# Exploring an antibody interface with a DUF982 protein

The target is a DUF982 domain-containing protein from Starkeya sp. ORNL1, and the binder is an antibody Fv. All structures and outcomes here are computed, with no measured affinities behind them.

Target sequence: MAQIRMNPVMVCEDNGFMRTLADVEGAALFMLHQWPRRYRGTKLHIAAQLAALAAMEGSGVGTPEEFRDAFIEAAGEADILTSIEKRRVARISQQRAVKR

Starting design: VH: EVQLQESGPSLVKPSQTLSLTCSVTGDSFEFQLYSWIRKFPGNKLEYMGYILDDGFTVYHPSLKSRISITRDTSKNQYYLQLNSVTTEDTATYYCARGLYRYWGQGTSVTVSS VL: DIVLTQSPATLSVTPGDSVSLSCRASQSVSRYLHWYQQKSHESPRLLIKYTNSRESGIPSRFSGSGSGTDFTLSINSVETEDFGMYFCQQIVDPHFTFGGGTKLEIK

Modelled complex:
Amino acid sequence: MAQIRMNPVMVCEDNGFMRTLADVEGAALFMLHQWPRRYRGTKLHIAAQLAALAAMEGSGVGTPEEFRDAFIEAAGEADILTSIEKRRVARISQQRAVKR
Amino acid sequence: EVQLQESGPSLVKPSQTLSLTCSVTGDSFEFQLYSWIRKFPGNKLEYMGYILDDGFTVYHPSLKSRISITRDTSKNQYYLQLNSVTTEDTATYYCARGLYRYWGQGTSVTVSS
Amino acid sequence: DIVLTQSPATLSVTPGDSVSLSCRASQSVSRYLHWYQQKSHESPRLLIKYTNSRESGIPSRFSGSGSGTDFTLSINSVETEDFGMYFCQQIVDPHFTFGGGTKLEIK
């Protein structure tokens, strides 16, 4: 069974170490088991879980990239994105704001 | 192949609690969503709510005070409890798995004195 | 919650006619809109997922289009087996909702 790949996202674990998430299933399991308690069940956390389901169930219509975007929003809310990921997100927002 | 089967009473008296069970077979992946949907006699569908694999639930706002969706993962069963039913809860009840694909056959429930 | 308004409520046609069913959302649902068919005493059957992706086993006479707030299910040359209820569903808001349905019936 093929892994559903996504562009990597780097997150901070409880222990202070970085972890790289590069597939939809791995990131989804992170949301189930390692998500900060204060941010479980928020709108963004639920939305990211729904997007993961769409990517895993879709016949190419739910995309890993859409899941990745939802995951990053939820992880930003939970304050577990690494400095590298925060800079990537800032660059994408800047590029989108300039391009019309 | 994933199969879902609803079970429970076909007749419930007003003010009682409606309790239904969804039995799931053929499940192969841990990360899932299980839901309850009902169809009223006027052919209207209502998404009652769902339970995510981490145990969080989302309920239709109009039902939030009287609905409970729970699970027993060791039995691969999912449960609906609807408290304080009235005749307006008469419907066909379906369980479903995932965002759109797998539906049970449905079970008809009548709420009547 | 996102309200889905389906029109018309009832559509009476002769087999062989082509029809379009409308679903309008109270706010954008992007492309996250599904279409189901339900015949009497059956479970809902997925026809179209994500606006325009036909589910496996669904005849090519069914197609979906639209985006954002306006969506259409088209049935090209209705067959007698197509009569029944049609529902749209959104999955953008965590409180998933269905439209009120369109009944397709024989004229």
């Amino acid at each position: 069974m093929a892994q559903i790949r996504m562009n990597p996202v780097m997150v901070c674990e409880d222990n202070g170490f970085m972890r790289t998430l590069a597939d939809v299933e791995g990131a989804a399991l992170f949301m189930l088991h390692q998500w900060p308690r204060r941010y479980r069940g928020t709108k963004l956390h639920i939305a990211a879980q729904l997007a993961a389901l769409a990517a895993m169930e879709g016949s190419g219509v739910g995309t890993p990239e859409e899941f990745r975007d939802a995951f990053i929003e939820a992880a930003g809310e939970a304050d577990i994105l690494t400095s590298i990921e925060k800079r990537r997100v800032a660059r994408i927002s800047q590029q989108r704001a300039v391009k019309r | 192949e994933v199969q879902l089967q609803e079970s429970g009473p076909s007749l419930v008296k007003p003010s009682q609690t409606l309790s239904l069970t969804c039995s799931v077979t053929g499940d192969s992946f841990e990360f899932q969503l299980y839901s309850w949907i009902r169809k009223f006699p006027g052919n209207k569908l209502e998404y009652m709510g769902y339970i995510l694999d981490d145990g969080f639930t989302v309920y239709h706002p109009s039902l939030k005070s009287r609905i409970s969706i729970t699970r027993d993962t060791s039995k691969n069963q999912y449960y609906l409890q609807l408290n304080s039913v009235t005749t307006e809860d008469t419907a066909t009840y379906y369980c479903a798995r995932g965002l759109y694909r797998y539906w049970g056959q449905g079970t008809s429930v009548t709420v009547s004195s | 919650d996102i309200v889905l308004t389906q029109s018309p409520a009832t559509l009476s046609v002769t087999p062989g006619d082509s029809v379009s069913l409308s679903c309008r959302a109270s706010q954008s649902v992007s492309r996250y809109l599904h279409w189901y068919q339900q015949k009497s005493h059956e479970s809902p059957r997925l026809l179209i997922k994500y606006t325009n992706s036909r589910e496996s086993g669904i005849p090519s006479r069914f197609s979906g289009s639209g985006s954002g707030t306006d969506f259409t299910l088209s049935i090209n040359s209705v067959e007698t087996e197509d009569f029944g209820m049609y529902f749209c569903q959104q999955i953008v808001d965590p409180h998933f909702t269905f439209g009120g349905g369109t009944k397709l019936e024989i004229k």

Binder residues carry H: for the heavy chain or L: for the light chain, and target residues have no prefix. Numbering runs sequentially along each chain rather than following an antibody scheme.

The starting design sits on a largely helical, hydrophobic surface. H:Phe31 nestles among Ala28, Gln49, Ala52, Leu53 and Met56, while CDR-H2 and CDR-L3 cover Ile46 and Leu50. CDR-H3 hydrogen-bonds to the backbone of Glu57, and CDR-L1 reaches Val61 and Glu66. Each variant is built on the baseline, the best design so far, and compared with it.

## 1. H:Phe31Ile

H:Phe31 lies against the patch around Leu53. Set against the baseline, the isoleucine variant is predicted to be an equivalent binder, and it is not kept.

Isoleucine retains Ala28, Leu53 and Met56, giving up Gln49 and Ala52 while adding Leu29. A branched hydrophobic side chain can apparently stand in for the ring here.

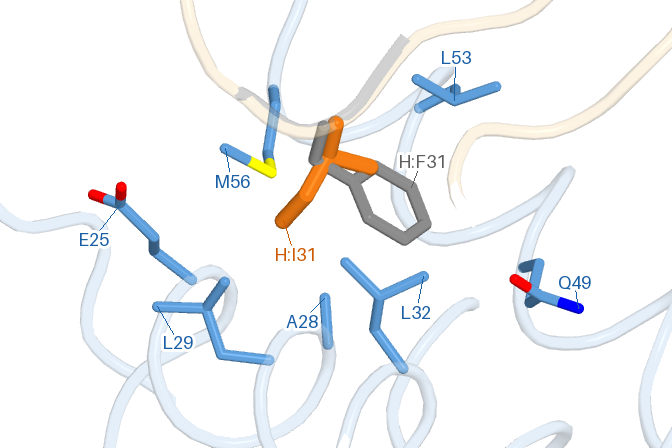
H:Phe31Ile near Ala28, Leu53 and Met56, with the old side chain in gray, the new one in orange and target residues in blue. Each close-up shows one of several predicted models, with close polar atoms joined by dashes; the text follows the consensus of the predictions, so the two can differ.

## 2. H:Gly98Val and L:Arg31Leu

H:Gly98 grazes Glu57. L:Arg31 forms a salt bridge with Glu66 and a hydrogen bond to the Val61 backbone. With both substitutions, the binder is predicted to hold the target far less firmly, so the baseline stays.

The variant has no reliable pose. Leucine cannot make arginine's polar bonds, and valine may crowd CDR-H3, but their effects cannot be separated.

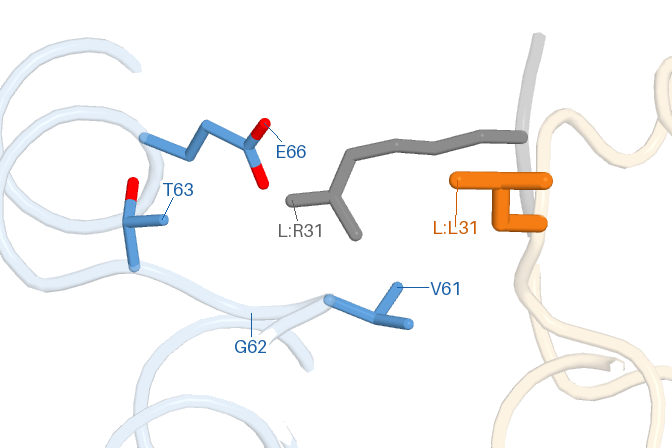
L:Arg31Leu beside Val61, Gly62, Thr63 and Glu66.

## 3. H:Gly98Arg

This time the glycine next to Glu57 changes alone. Think of H:Gly98Arg as a predicted downgrade to binding, which is dropped.

Again the pose is too uncertain to read. Although arginine could complement Glu57, the loop may need glycine's small size or backbone freedom.

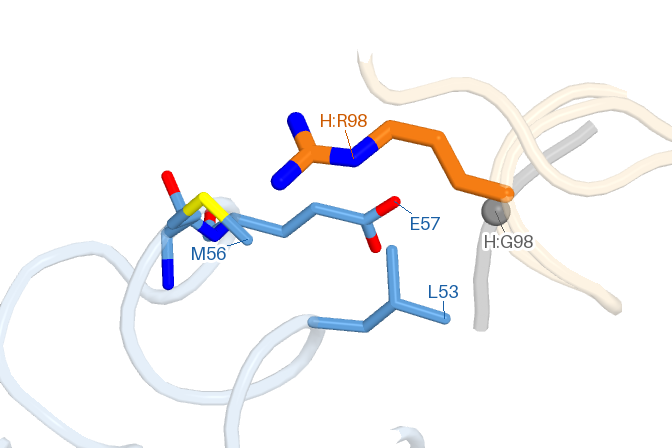
H:Gly98Arg, laid onto the baseline's pose, near Leu53, Met56 and Glu57.

## 4. L:Asp93Gly and L:Pro94Ile

In CDR-L3, L:Asp93 has no consistent target contact and L:Pro94 rests on Ile46. The pair is a predicted gain for binding and becomes the baseline.

L:Ile94 spans Lys43, Ile46, Ala47 and Leu50, while L:Gly93 just brushes Leu50. Fuller hydrophobic coverage of this helix is a plausible reason, though glycine may also help the loop settle.

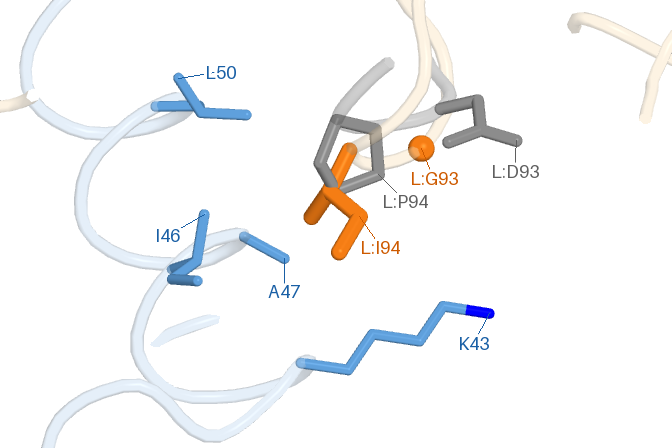
L:Pro94Ile and L:Asp93Gly facing Lys43, Ile46, Ala47 and Leu50.

## 5. L:Ser53Ala

L:Ser53, in CDR-L2, skims Val61. The alanine variant is expected to bind about as well as the baseline and is set aside.

Alanine makes the same glancing contact, suggesting that the hydroxyl contributes little.

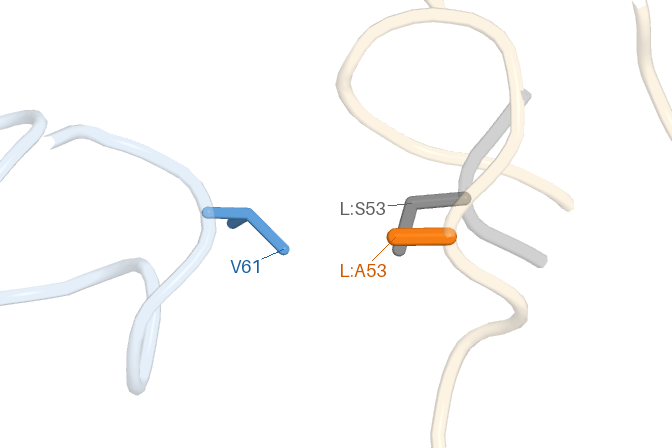
L:Ser53Ala next to Val61.

## 6. H:Tyr100Phe

In the current baseline, H:Tyr100 only lightly touches Glu57 and Val61. With phenylalanine, the binder is predicted to hold the target more firmly, and the substitution is carried forward.

The ring now lies against Glu57, as does H:Leu99, and H:Phe29 reaches Glu25. Removing the hydroxyl may let CDR-H3 sit closer.

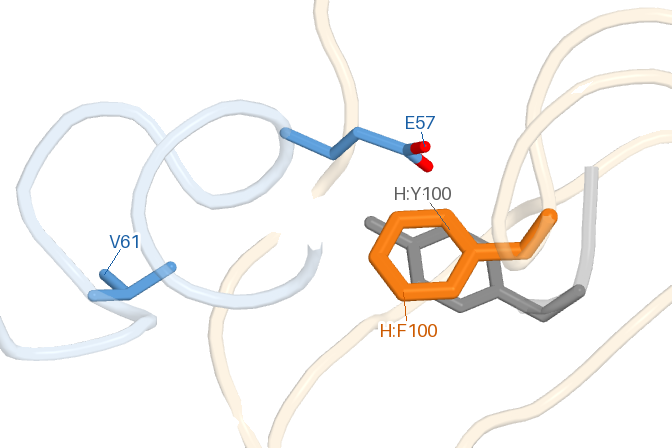
H:Tyr100Phe beside Glu57 and Val61.

## 7. L:Tyr50Val

L:Tyr50 leans on Val61 and hydrogen-bonds to the Ala54 backbone. The substitution is a computed downgrade to binding, so tyrosine stays.

Valine keeps the Val61 contact but cannot make the hydrogen bond. H:Leu99 and L:Arg31 also lose their bonds to the target backbone. New polar contacts, including a salt bridge from H:Arg101 to Glu57, apparently fail to compensate for the missing ring.

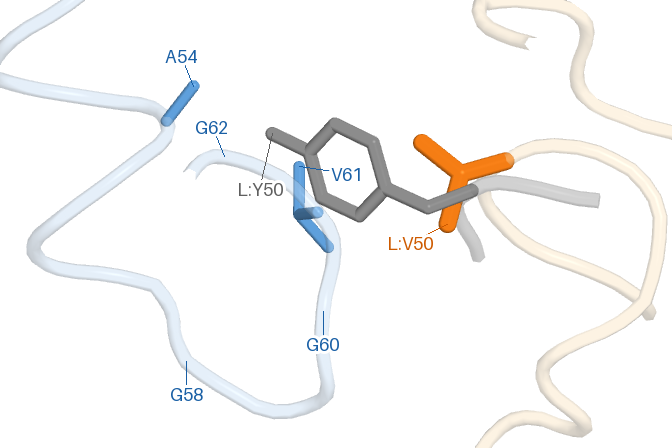
L:Tyr50Val near Ala54, Gly60, Val61 and Gly62.

## 8. H:Gln32Trp and H:Tyr50Phe

H:Gln32 sits at the fringe of Leu53 and Glu57, and H:Tyr50 rests on Leu50. Together, the substitutions are a large predicted loss for binding and are discarded.

No dependable pose emerges. Tryptophan may be too bulky, but the missing tyrosine hydroxyl could matter too.

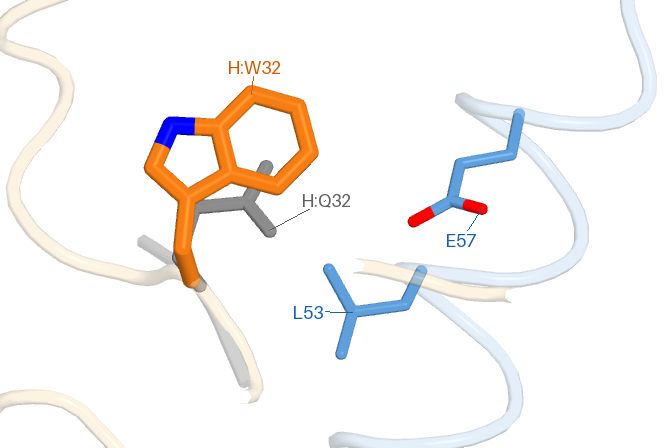
H:Gln32Trp, laid onto the baseline's pose, near Leu53 and Glu57.

## 9. H:Phe31Ile and H:Phe56Ser

H:Phe31 fills its patch, now including Leu32, while H:Phe56 lies against Arg40 and Gly41. This variant is modelled as an equivalent binder, leaving the baseline unchanged.

Isoleucine shifts toward Glu25 and Leu29. H:Ser56 contacts Ile46, which H:Tyr50 now reaches as well. Neither ring seems essential in this setting, although opposing effects could cancel.

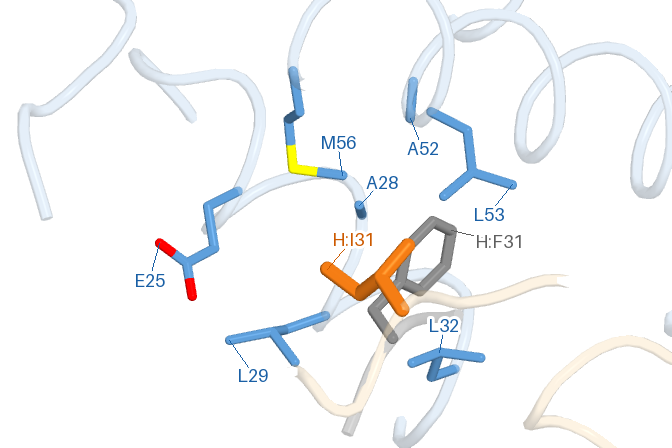
H:Phe31Ile among Glu25, Ala28, Leu29, Leu32, Leu53 and Met56.

## 10. H:Asp53Gly and H:Phe100Tyr

H:Asp53 makes marginal contact with Leu32, and H:Phe100 rests against Glu57. With this pair, the binder is expected to hold the target about as firmly, and neither change is adopted.

Glycine stays marginal, while the restored tyrosine hydrogen-bonds to the Glu57 backbone. Phenylalanine's earlier advantage may therefore depend on its surroundings.

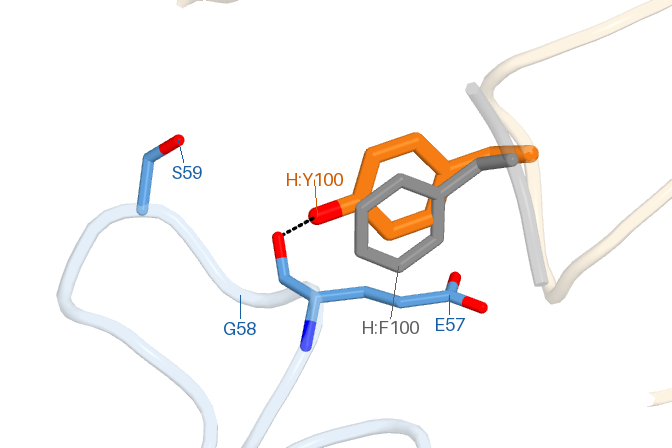
H:Phe100Tyr beside Glu57, Gly58 and Ser59.

## 11. H:Gln32Asp and H:Phe56Ser

H:Gln32 grazes Leu53 and Glu57, and H:Phe56 covers Arg40 and Gly41. Think of this pair as a predicted upgrade to binding, and as the new baseline.

H:Ser56 and H:Tyr50 again meet Ile46, and H:Asp53 settles against Leu32. Yet H:Asp32 puts a negative charge near Glu57, which would normally be unfavorable. Variant 9 showed the same Ile46 contacts without a gain, so the contacts do not fully explain this result, and neither substitution can take sole credit.

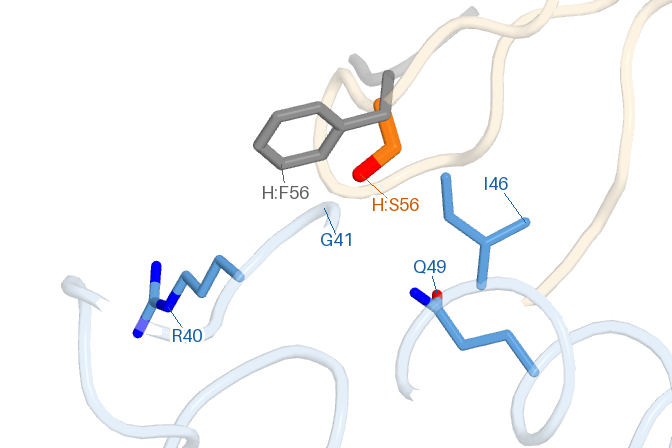
H:Phe56Ser near Arg40, Gly41, Ile46 and Gln49.

## 12. H:Phe31Ile and H:Phe100Asn

H:Phe31 spans the patch from Ala28 to Met56, while H:Phe100 now only brushes Glu57. The combination is a computed loss for binding and is not kept.

Isoleucine reaches just Ala28, Leu29 and Met56, and asparagine finds no lasting contact. H:Phe29 and H:Glu30 lose contacts too. Thinner coverage by both heavy-chain loops is the likely cost.

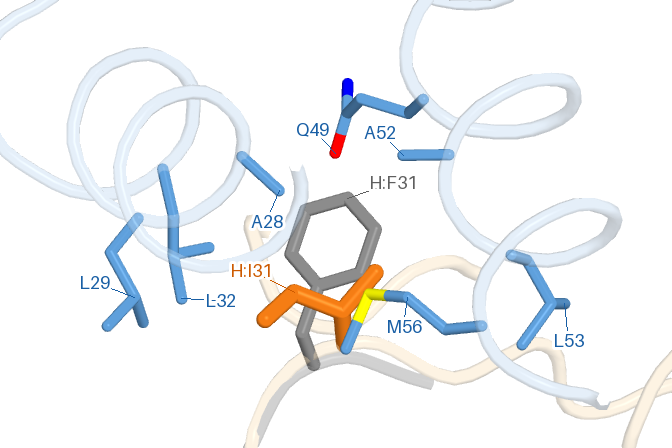
H:Phe31Ile near Ala28, Leu29, Leu53 and Met56.

## 13. H:Phe31Ile and L:Ser53Ile

H:Phe31 occupies the same patch, and L:Ser53 now rests on Val61. Against the baseline, this variant is predicted to be a weaker binder, so both original residues stay.

H:Ile31 keeps Ala28, Leu32 and Leu53 but loses Gln49, Ala52 and Met56. L:Ile53 moves to Gly60, and the hydrogen bond from L:Tyr32 to Glu66 disappears. Losses on both sides of the interface may add up.

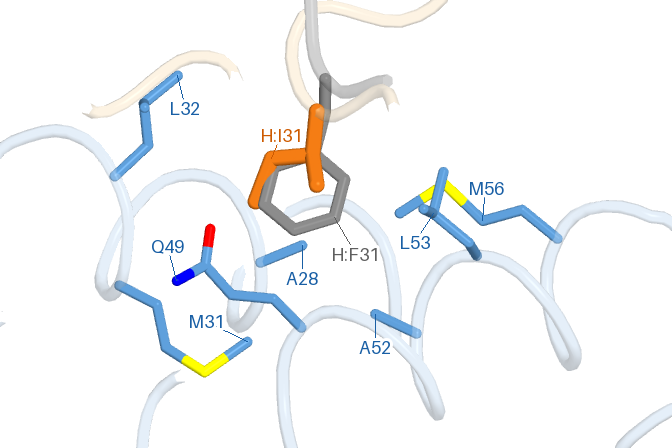
H:Phe31Ile near Ala28, Leu32, Ala52, Leu53 and Met56.

## 14. H:Asp53Gly

H:Asp53 lies against Leu32. With glycine, the binder is modelled to hold the target about as firmly, and the baseline stands.

Glycine hardly reaches Leu32, but neighboring H:Asp54 picks up that contact, which may explain the tolerance.

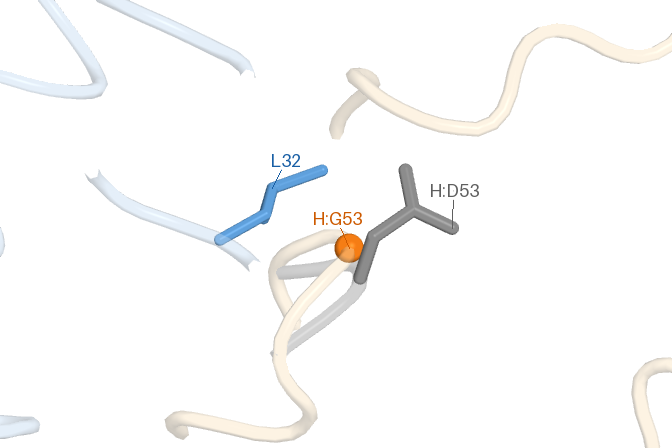
H:Asp53Gly next to Leu32.

## 15. L:Tyr50Gln and L:Ile94Gln

L:Tyr50 covers Val61 and Gly62, and L:Ile94 lies along the helix from Lys43 to Leu50. The two glutamines are a large predicted downgrade to binding and are dropped.

L:Gln50 hydrogen-bonds to the Val61 backbone and L:Gln94 to that of Lys43. However, L:Arg31 loses its own bond to Val61, position 94 leaves Ala47, and H:Tyr50 leaves Ile46. The new hydrogen bonds probably cannot repay the cost of placing polar groups on hydrophobic surfaces.

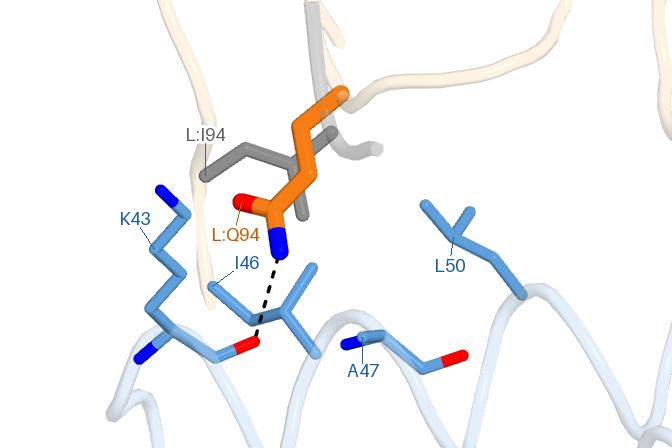
L:Ile94Gln facing Lys43, Ile46, Ala47 and Leu50.

## 16. H:Gly98Arg and L:Tyr50Lys

H:Gly98 skirts Glu57, and L:Tyr50 sits against Val61 and Gly62. This pair is an expected loss for binding, and the baseline stays.

Arginine contacts Glu57, and lysine forms a salt bridge with Glu66. But L:Arg31 loses its bonds to both Glu66 and Val61, so lysine may simply displace an existing partner. H:Gly98Arg was also unfavorable alone.

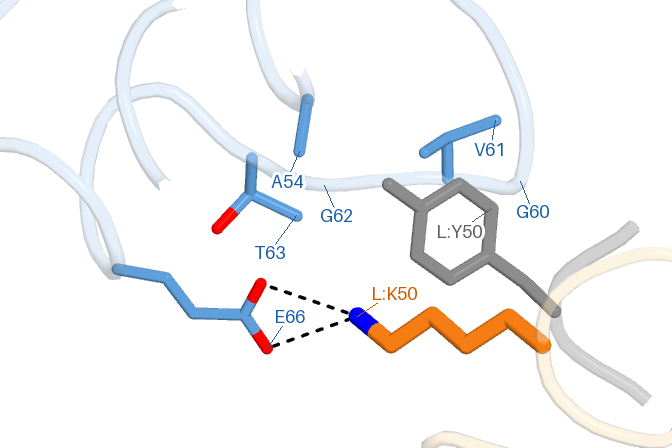
L:Tyr50Lys near Gly60, Val61, Gly62 and Glu66.

## 17. L:Ser53Ile

The serine resting on Val61 now changes alone. The isoleucine variant is predicted to be an equivalent binder and is not adopted.

Isoleucine contacts Ser59 instead, and L:Arg31 loses its Val61 hydrogen bond without evident cost. This suggests that the decline in variant 13 came from H:Phe31Ile, alone or in combination.

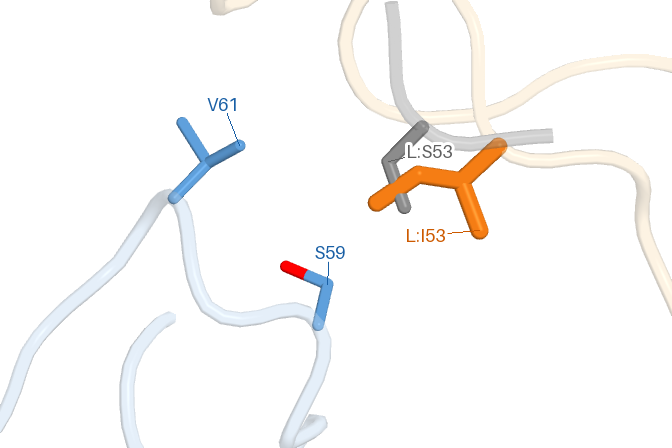
L:Ser53Ile near Ser59 and Val61.

## The resulting design

The best design is variant 11, carrying H:Gln32Asp, H:Phe56Ser, H:Tyr100Phe, L:Asp93Gly and L:Pro94Ile. It is predicted to bind far better than the starting design, with moderate confidence in the modelled interface.

Final sequence: VH: EVQLQESGPSLVKPSQTLSLTCSVTGDSFEFDLYSWIRKFPGNKLEYMGYILDDGSTVYHPSLKSRISITRDTSKNQYYLQLNSVTTEDTATYYCARGLFRYWGQGTSVTVSS VL: DIVLTQSPATLSVTPGDSVSLSCRASQSVSRYLHWYQQKSHESPRLLIKYTNSRESGIPSRFSGSGSGTDFTLSINSVETEDFGMYFCQQIVGIHFTFGGGTKLEIK

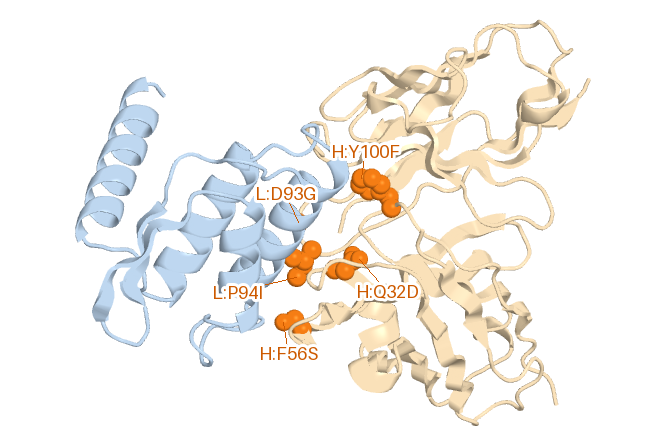
The final complex, with the target in pale blue, the binder in pale orange and side chains that differ from the start as orange spheres.

## What this target wants

The predictions favor broad hydrophobic coverage of the helix carrying Ile46, Leu50 and Leu53. Isoleucine at L:94 suits one end, alongside H:Tyr50 and L:Phe96. Phenylalanine at H:31 is the safer choice at the other, since isoleucine was tolerated early but appeared only in weaker predicted binders later.

Near Glu57, they favor glycine at H:98, a retained H:Leu99 and an aromatic ring at H:100, with phenylalanine ahead in the only direct comparison. Around Val61 and Glu66, keep tyrosine at L:50 and preserve the salt bridge from L:Arg31. H:Asp32 with H:Ser56, and L:Gly93 with L:Ile94, are supported as pairs, while H:53 and L:53 tolerate the single changes tried.

The predictions argue against enlarging H:98 or shrinking L:50 and, less directly, against bulk at H:32 or a polar residue at L:94. They also caution against adding a hydrogen bond or salt bridge at the expense of good hydrophobic contact.